Binding a TerB Family Protein from Gemmata: A Minibinder, Substitution by Substitution

Our target is a TerB family tellurite resistance protein from Gemmata, and the chain shown may be only one domain of it. The binder is a minibinder of 92 residues.

Target sequence: MSELNDTTTLEAAVSSLRELKSQILSEGHDLHICDVDVALIREHLADGRLDSDDLLALTELRSEARSSCAAFDELFFPAFKKYLLADGTISHHEQFLLLRMLYSGGGVDDAERRFLVELRNEVPVLTPEFDDLCQLALSTG
Starting binder sequence: SAIDRLMRVQFNLFRVIFSIRRLRSAYPGVPDEFRRLMREAERVIRSGGSEEEVEKLREELESFLETLKNLLEAFREVGREEEAEELERALQ

Structure prediction before any mutation:
């Protein structure tokens, strides 16, 4: 039985993270990120197509949703960290992705603070610019 | 029109970024992203883009501005007065 490997169903389920964001945030939706949404995001990320536009879409989704299942943060923060650590230092572009994640939706929350502590401990090179960002974000809230 | 709305946000952002020297020095990712967004906006305005592409770019510019507004509040909270005052003046 091979019904579970229907590529047409998989392709339709993970066509675009920005499209998924639009569906979840559409008028008439409860603005909740559910386990099914997380599964679709995981399928997209598993094919190795993660880029900065994907991270921005996920960041916007996180900041604009009213609520989310626990699995979403369990997906989001490790994916973000993996992207940021790929080159060994936080580039200027990645610094802005962080600023946007931390501040586009208001202020820094506890999950974001925990993420920053982990990221700071794991970066091979702690640049002054990234250290300043961490000091700002960890001192607020 | 969508293009008109994009150009208004682009103009506002251009004015703001020119005025925030301290922020640009502290967080070089800010001016670097500004330059990327301006290049994208200029391309779309000059060559035309789908309504979807224009709207996506306008939203990115607005999110950039919102990030700066929230950074202002962060600077105030931690007492970084010079950065806060500079950014407040730029944002009006």
């Amino acid at each position: 039985m091979s019904e579970l490997n229907d590529t047409t169903t998989l392709e339709a389920a993970v066509s675009s993270l920005r499209e998924l964001k639009s569906q979840i945030l559409s008028e008439g939706h409860d603005l909740h990120i559910c386990d099914v949404d997380v599964a679709l995001i995981r399928e997209h990320l598993a094919d190795g197509r993660l880029d900065s536009d994907d991270l921005l879409a996920l960041t916007e989704l996180r900041s604009e949703a009213r609520s989310s299942c626990a699995a979403f943060d369990e997906l989001f923060f490790p994916a973000f960290k993996k992207y940021l650590l790929a080159d060994g230092t936080i580039s200027h572009h990645e610094q802005f992705l962080l600023l946007r994640m931390l501040y586009s939706g208001g202020g820094v929350d506890d999950a974001e603070r925990r993420f920053l502590v982990e990221l700071r401990n794991e970066v091979p090179v702690l640049t002054p610019e990234f250290d300043d960002l961490c000091q700002l974000a960890l001192s607020t809230g | 029109s969508a293009i008109d709305r994009l150009m208004r946000v682009q103009f506002n952002l251009f004015r703001v970024i020119f005025s925030i020297r301290r922020l640009r020095s502290a967080y070089p990712g800010v001016p670097d992203e500004f330059r990327r967004l301006m290049r994208e906006a200029e391309r779309v305005i000059r060559s035309g883009g789908s309504e979807e592409e224009v709207e996506k770019l306008r939203e990115e510019l607005e999110s950039f501005l919102e990030t700066l507004k929230n950074l202002l509040e962060a600077f105030r909270e931690v007492g970084r007065e010079e950065e806060a005052e500079e950014l407040e003046r730029a944002l009006q």

Where does the binder sit? Mostly on target helices, at R18, L56, H92, H93, Q95, F96, L99, R100, Y103, E129, D132, L133, L136 and S139. Target loop residues S104, G105, G106, T140 and G141 complete the site. It is a mixed surface: leucines and aromatic rings, with charged residues among them. The binder meets it with its helices 3 and 4 and two loop residues, Y27 and R80.

Structures and binding effects here are all computed; nothing has been measured in the laboratory. Each round is compared with the parent sequence, meaning the best design so far.

1. Q: Two positions on binder helix 4 change together, F64Y + L71M. What happens?
A: With F64Y + L71M, predicted binding is far weaker, and the parent sequence stays. In the parent, F64 lies against target F96, while L71 fills in against L99 and Y103. The variant's placement is too uncertain to read new contacts from. Tyrosine adds a polar hydroxyl to the ring and methionine is more flexible than leucine; either might hurt, but the pair cannot be separated.

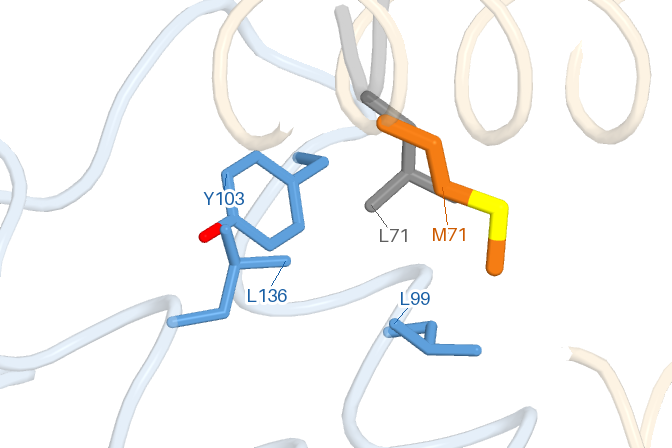
Binder substitution L71M, with the old side chain in gray, the new one in orange and target residues L99, Y103 and L136 in blue; the variant is laid onto the parent's pose. These views use one predicted model apiece and draw its polar contacts as dashes; the description keeps to bonds found in a majority of the models.

2. Q: Still on helix 4, what does L71D + F75V do?
A: Predicted binding is far weaker with L71D + F75V, so the parent sequence is kept. Before the change, L71 touches target L99 and Y103, and F75 touches L136. Again the model gives no trustworthy placement for the variant. Aspartate puts a negative charge where a greasy side chain was, and that probably costs something, though valine's smaller size at 75 may contribute too.

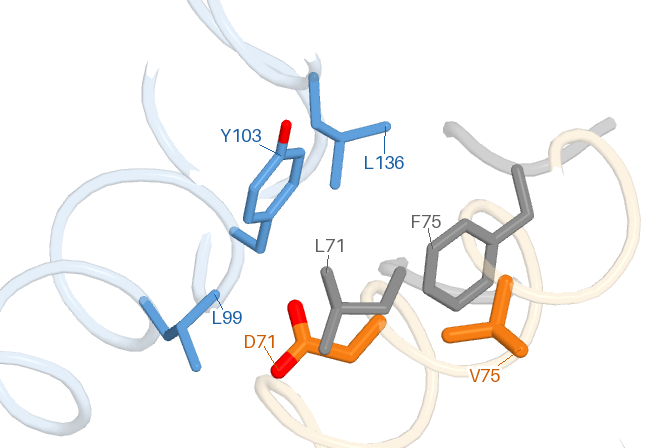
Binder substitutions L71D and F75V near target residues L99, Y103 and L136, with the variant laid onto the parent's pose.

3. Q: Now K56R + L72A, also on helix 4. Does either matter?
A: The result of K56R + L72A is stronger predicted binding, and this design becomes the parent sequence. Yet the contacts hardly move. Both lysine and arginine at 56 put a positive charge near the target's own positive R18, and residue 72 has no steady contact with the target before or after. The contacts therefore do not explain the gain, and neither substitution can be given the credit.

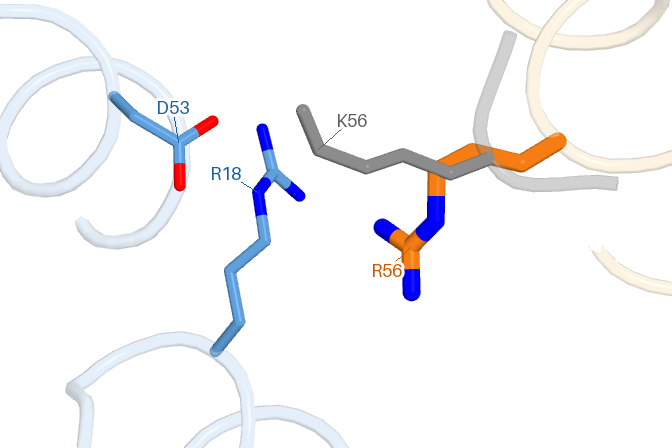
Binder substitution K56R near target residues R18 and D53.

4. Q: What if a small polar residue on helix 4 becomes a branched greasy one, T67I?
A: T67I makes predicted binding stronger and is carried forward. T67 touches only target L99; I67 reaches F96, L99, R100 and Y103. Nearby, binder V30 now meets F96 and binder E33 forms a salt bridge with R100, while Y27 lets go of L99. A likely reason is that isoleucine offers more nonpolar surface to this largely greasy patch.

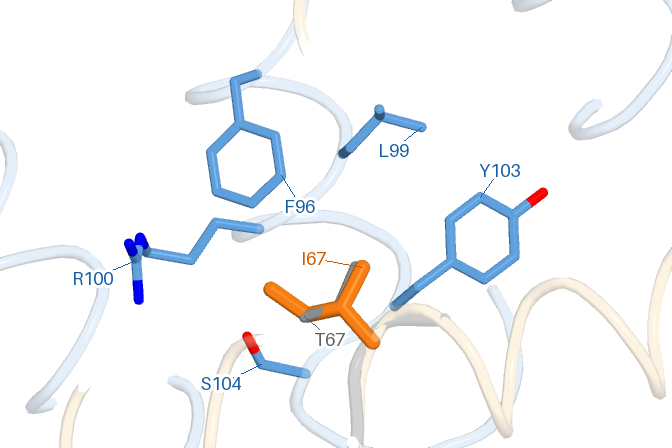
Binder substitution T67I with target residues F96, L99, R100, Y103 and S104.

5. Q: Can the greasy residues of helix 4 trade sizes, as in L71V + F75L?
A: Not here: L71V + F75L leaves predicted binding far weaker, and the parent sequence is unchanged. The parent's L71 rests on target L99 and Y103, its F75 on L136. No reliable pose comes back for the variant. Both new side chains are nonpolar but smaller, so lost contact area is a reasonable suspicion, shared between the two positions.

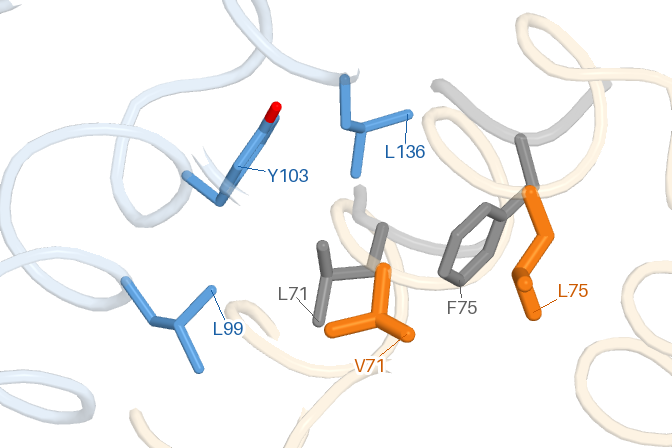
Binder substitutions L71V and F75L near target residues L99, Y103 and L136, with the variant laid onto the parent's pose.

6. Q: At the start of helix 3, what does P28N bring?
A: P28N brings stronger predicted binding and joins the parent sequence. P28 lies against target H92 and E129. N28 keeps H92 and hydrogen-bonds to E129 through both its side chain and its backbone. There is a price: G29's backbone loses its hydrogen bond to Q95, and Y27 gives up Q95 and L136 while regaining L99. Asparagine's polar side chain probably suits the charged E129 better than proline's nonpolar ring.

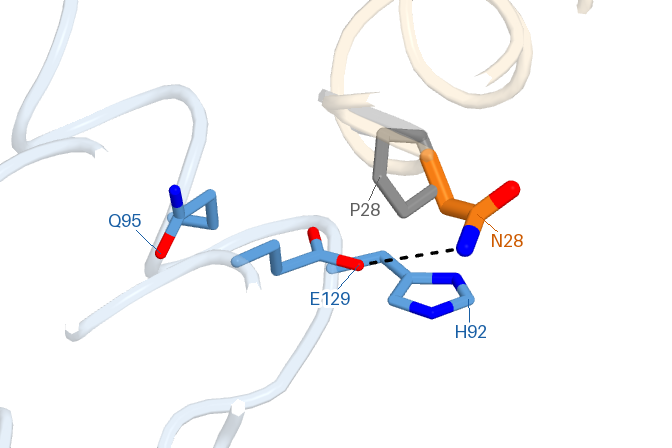
Binder substitution P28N with target residues H92, Q95 and E129.

7. Q: Suppose charge is added on both helices, with G29E on helix 3 and F75R on helix 4?
A: G29E + F75R turns out far weaker in predicted binding, and the parent sequence holds. G29 makes only slight contact with the target; E29 settles against H92. R75 still lies on L136, as F75 does. Elsewhere, binder P31 gains F96, but Y27 loses L99 and its contact and hydrogen bond with D132. An arginine's charge is a poor match for a leucine, which may be part of the cost, but this pair does not isolate it.

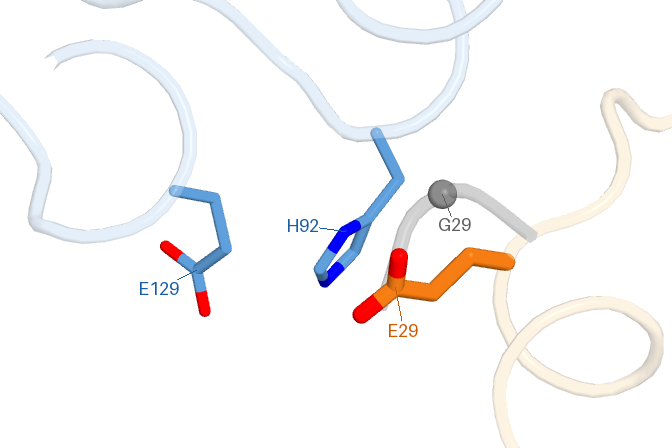
Binder substitution G29E with target residues H92 and E129.

8. Q: What does F75I do on its own?
A: On its own, F75I makes predicted binding far weaker, and the parent sequence remains. I75 still touches target L136, just as F75 does. The recorded losses lie elsewhere: Y27 drops L99 and its packing against D132, and N28 loses its backbone hydrogen bond to E129. Isoleucine is smaller than phenylalanine and has no ring, so it may fill this spot less well, but the contacts only partly account for so large a drop.

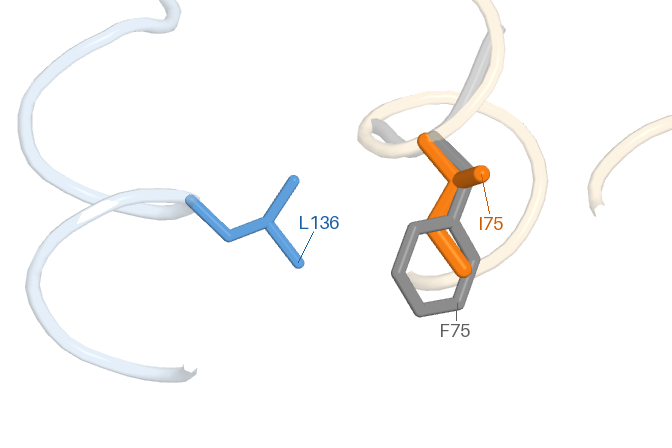
Binder substitution F75I with target residue L136.

9. Q: Y27D in the loop and D32R on helix 3: how do these fare together?
A: Y27D + D32R gives far weaker predicted binding, so the parent sequence carries on. Y27 rests on target L99, D132 and L133 and hydrogen-bonds to D132. D27 instead touches H92 and E129, bringing its negative charge close to another. D32 hydrogen-bonds to H92, whereas R32 finds no steady partner, and N28 loses its contacts with H92 and E129. Repulsion between D27 and E129 is a plausible factor, but the two substitutions are not separated.

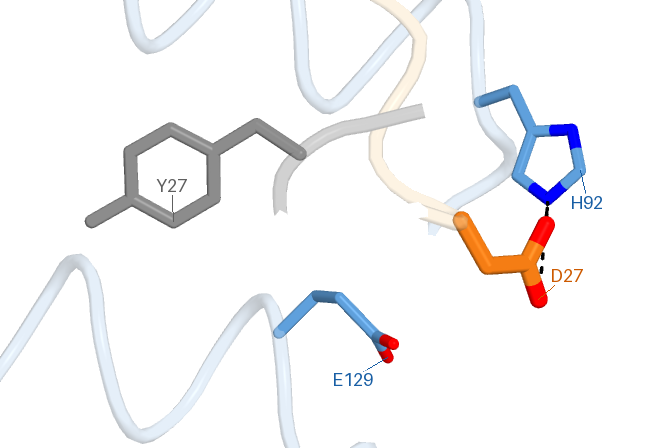
Binder substitution Y27D with target residues H92 and E129, with the earlier binder laid onto the new pose.

10. Q: Near the end of the interface, in a loop, what follows from R80M?
A: What follows from R80M is far weaker predicted binding, and the parent sequence is retained. R80 forms a salt bridge with target D132. Methionine has no charge and cannot make one, which is the likeliest reason for the loss. The variant's pose is too unsure to show what M80 touches instead.

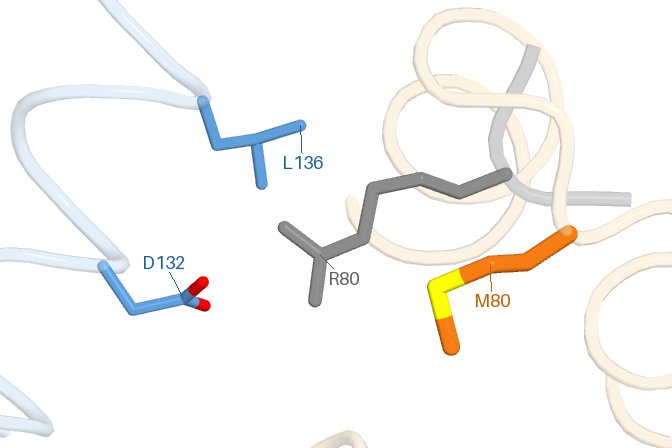
Binder substitution R80M near target residues D132 and L136, with the variant laid onto the parent's pose.

11. Q: The arginine at 56 sits near a positive charge. What does R56W change?
A: R56W leaves predicted binding about the same, and the parent sequence is not replaced. Both R56 and W56 lie against target R18, but tryptophan removes the like charge. Around them, contacts are exchanged: Y27 moves from L99 to Q95, and the backbones of N28 and G29 hydrogen-bond to Q95 while N28's backbone bond to E129 goes. These gains and losses may roughly cancel.

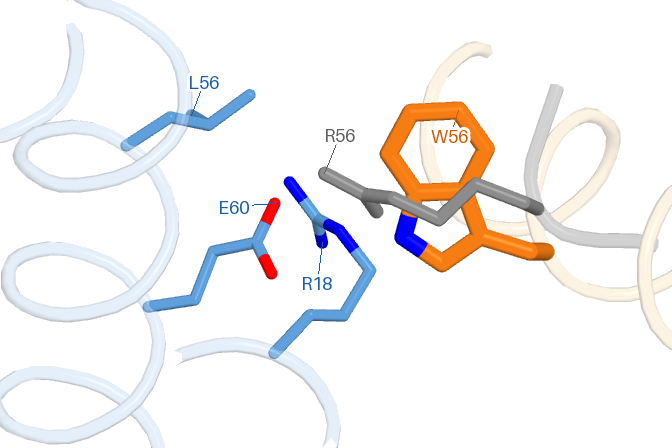
Binder substitution R56W with target residues R18, L56 and E60.

12. Q: One change per helix now, V30M + L71K. What is the result?
A: The result of V30M + L71K is far weaker predicted binding; the parent sequence stands. V30 touches target F96, and L71 touches L99 and Y103. The variant is not placed with confidence, so its new contacts are unknown. A positive charge at 71 probably sits badly beside L99, though V30M could also contribute.

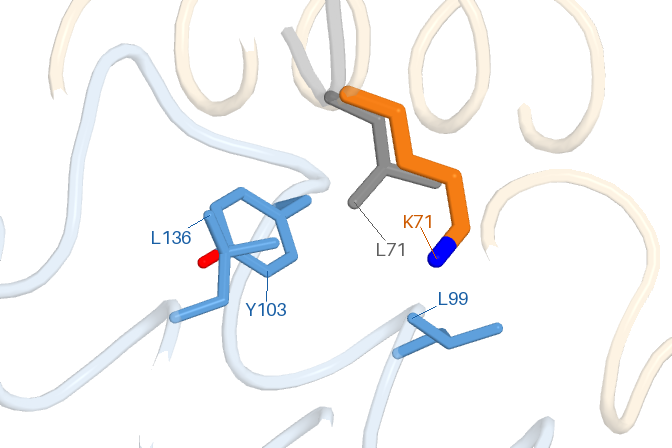
Binder substitution L71K near target residues L99, Y103 and L136, with the variant laid onto the parent's pose.

13. Q: Two polar positions are altered, D32M on helix 3 and S63K on helix 4. Are they missed?
A: D32M + S63K makes predicted binding weaker, and the parent sequence is kept. M32 still touches target H92 but lacks D32's hydrogen bond to it. S63 hydrogen-bonds to R100; K63 instead pairs with the target's E64, close to its positive K21. N28's side chain also loses E129, although the backbones of N28 and G29 gain Q95. The lost hydrogen bonds may outweigh the new salt bridge, with the blame unassigned.

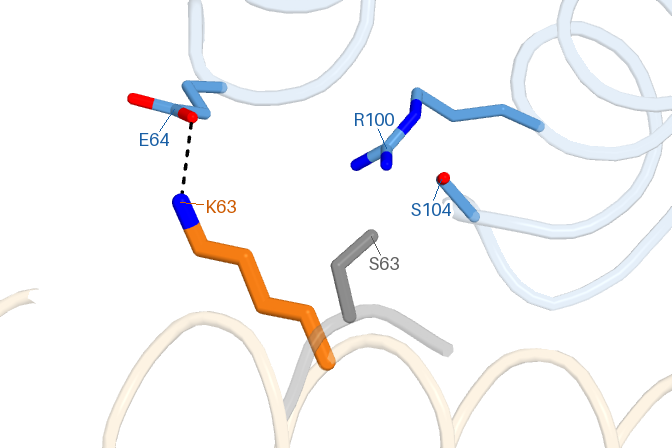
Binder substitution S63K with target residues E64, R100 and S104.

14. Q: Back to the loop: what does Y27P do?
A: Y27P causes a large drop, to far weaker predicted binding, and the parent sequence stays. Y27 rests on target L99, D132 and L133 and hydrogen-bonds to D132; P27 only grazes Q95. Other losses follow at N28, D32 and E33, including E33's salt bridge with R100. Proline has neither the aromatic ring nor the hydroxyl, which likely explains much of this.

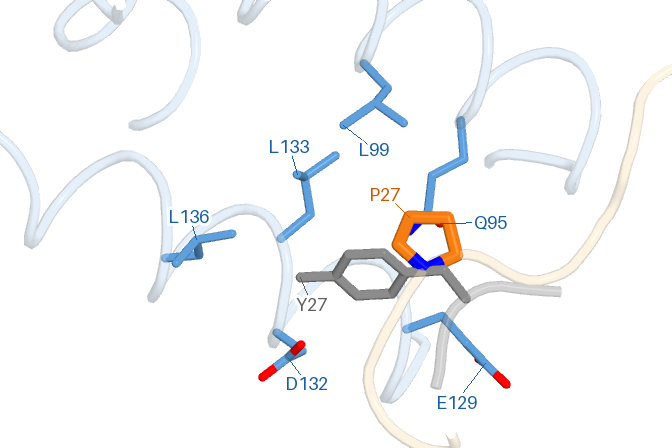
Binder substitution Y27P with target residues Q95, L99, E129, D132, L133 and L136.

15. Q: If leucine at 71 meets greasy neighbors, would a larger greasy residue, L71F, serve?
A: L71F gives far weaker predicted binding, and the parent sequence is unchanged. Oddly, F71 keeps target L99 and Y103 and adds L136. The only listed loss is Y27's contact with L99. The contacts do not explain the size of the drop; phenylalanine's extra bulk may fit poorly, but that is a guess.

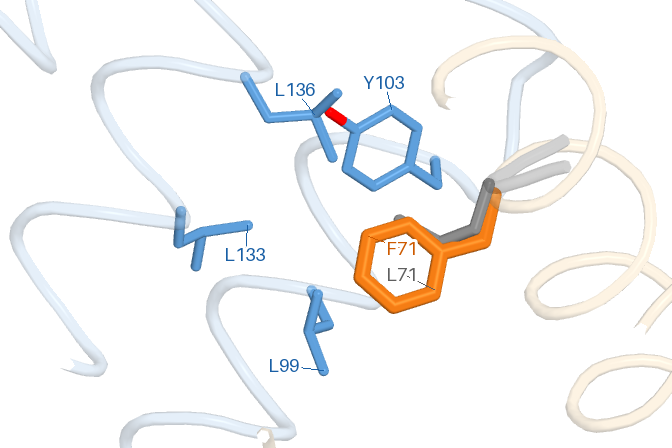
Binder substitution L71F with target residues L99, Y103, L133 and L136.

16. Q: Finally, V30I on helix 3 with E73Y on helix 4?
A: V30I + E73Y yields weaker predicted binding, so the parent sequence is not replaced. I30 keeps target F96 and adds L99, while Y73 loses the slight touch E73 has on G106. Nothing in these contacts clearly accounts for the decline, and the pair leaves its source open.

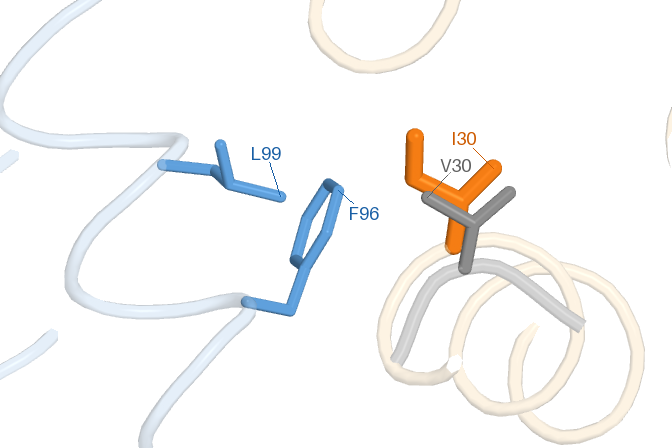
Binder substitution V30I with target residues F96 and L99.

The best design overall is therefore the parent sequence from round 6, carrying K56R + L72A + T67I + P28N. Its predicted binding is far stronger than the starting design's.

Final binder sequence: SAIDRLMRVQFNLFRVIFSIRRLRSAYNGVPDEFRRLMREAERVIRSGGSEEEVERLREELESFLEILKNLAEAFREVGREEEAEELERALQ

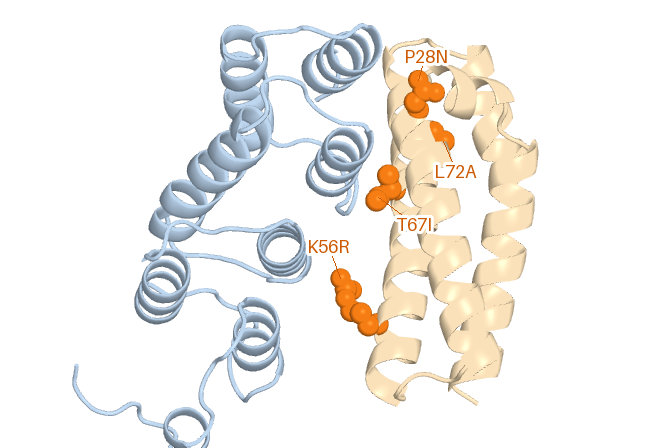
The whole final complex, with the target in pale blue, the binder in pale orange and the side chains that differ from the start as orange spheres.

So what does this target want from a binder? The predictions favor a greasy core on helix 4: I67 across target F96, L99, R100 and Y103, L71 on L99 and Y103, and F75 on L136. Position 71 looks strict, since every replacement tried there comes out far weaker, though only L71F is tested alone. Phenylalanine is likewise favored at 75, where F75I alone is costly.

Around that core, polar partners matter. The predictions favor an aromatic residue with a hydroxyl at 27, near L99, L133 and D132; a positive charge at 80 to pair with D132; and asparagine at 28 to reach H92 and E129. D32 and S63, which hydrogen-bond to H92 and R100, look worth keeping, but they were only changed together. Position 56 tolerates arginine or tryptophan about equally.

What should be avoided? Chiefly, charge at 71 and the loss of Y27 or R80. Be wary, too, of judging by contacts alone: L71F adds one and is still predicted to bind far more weakly.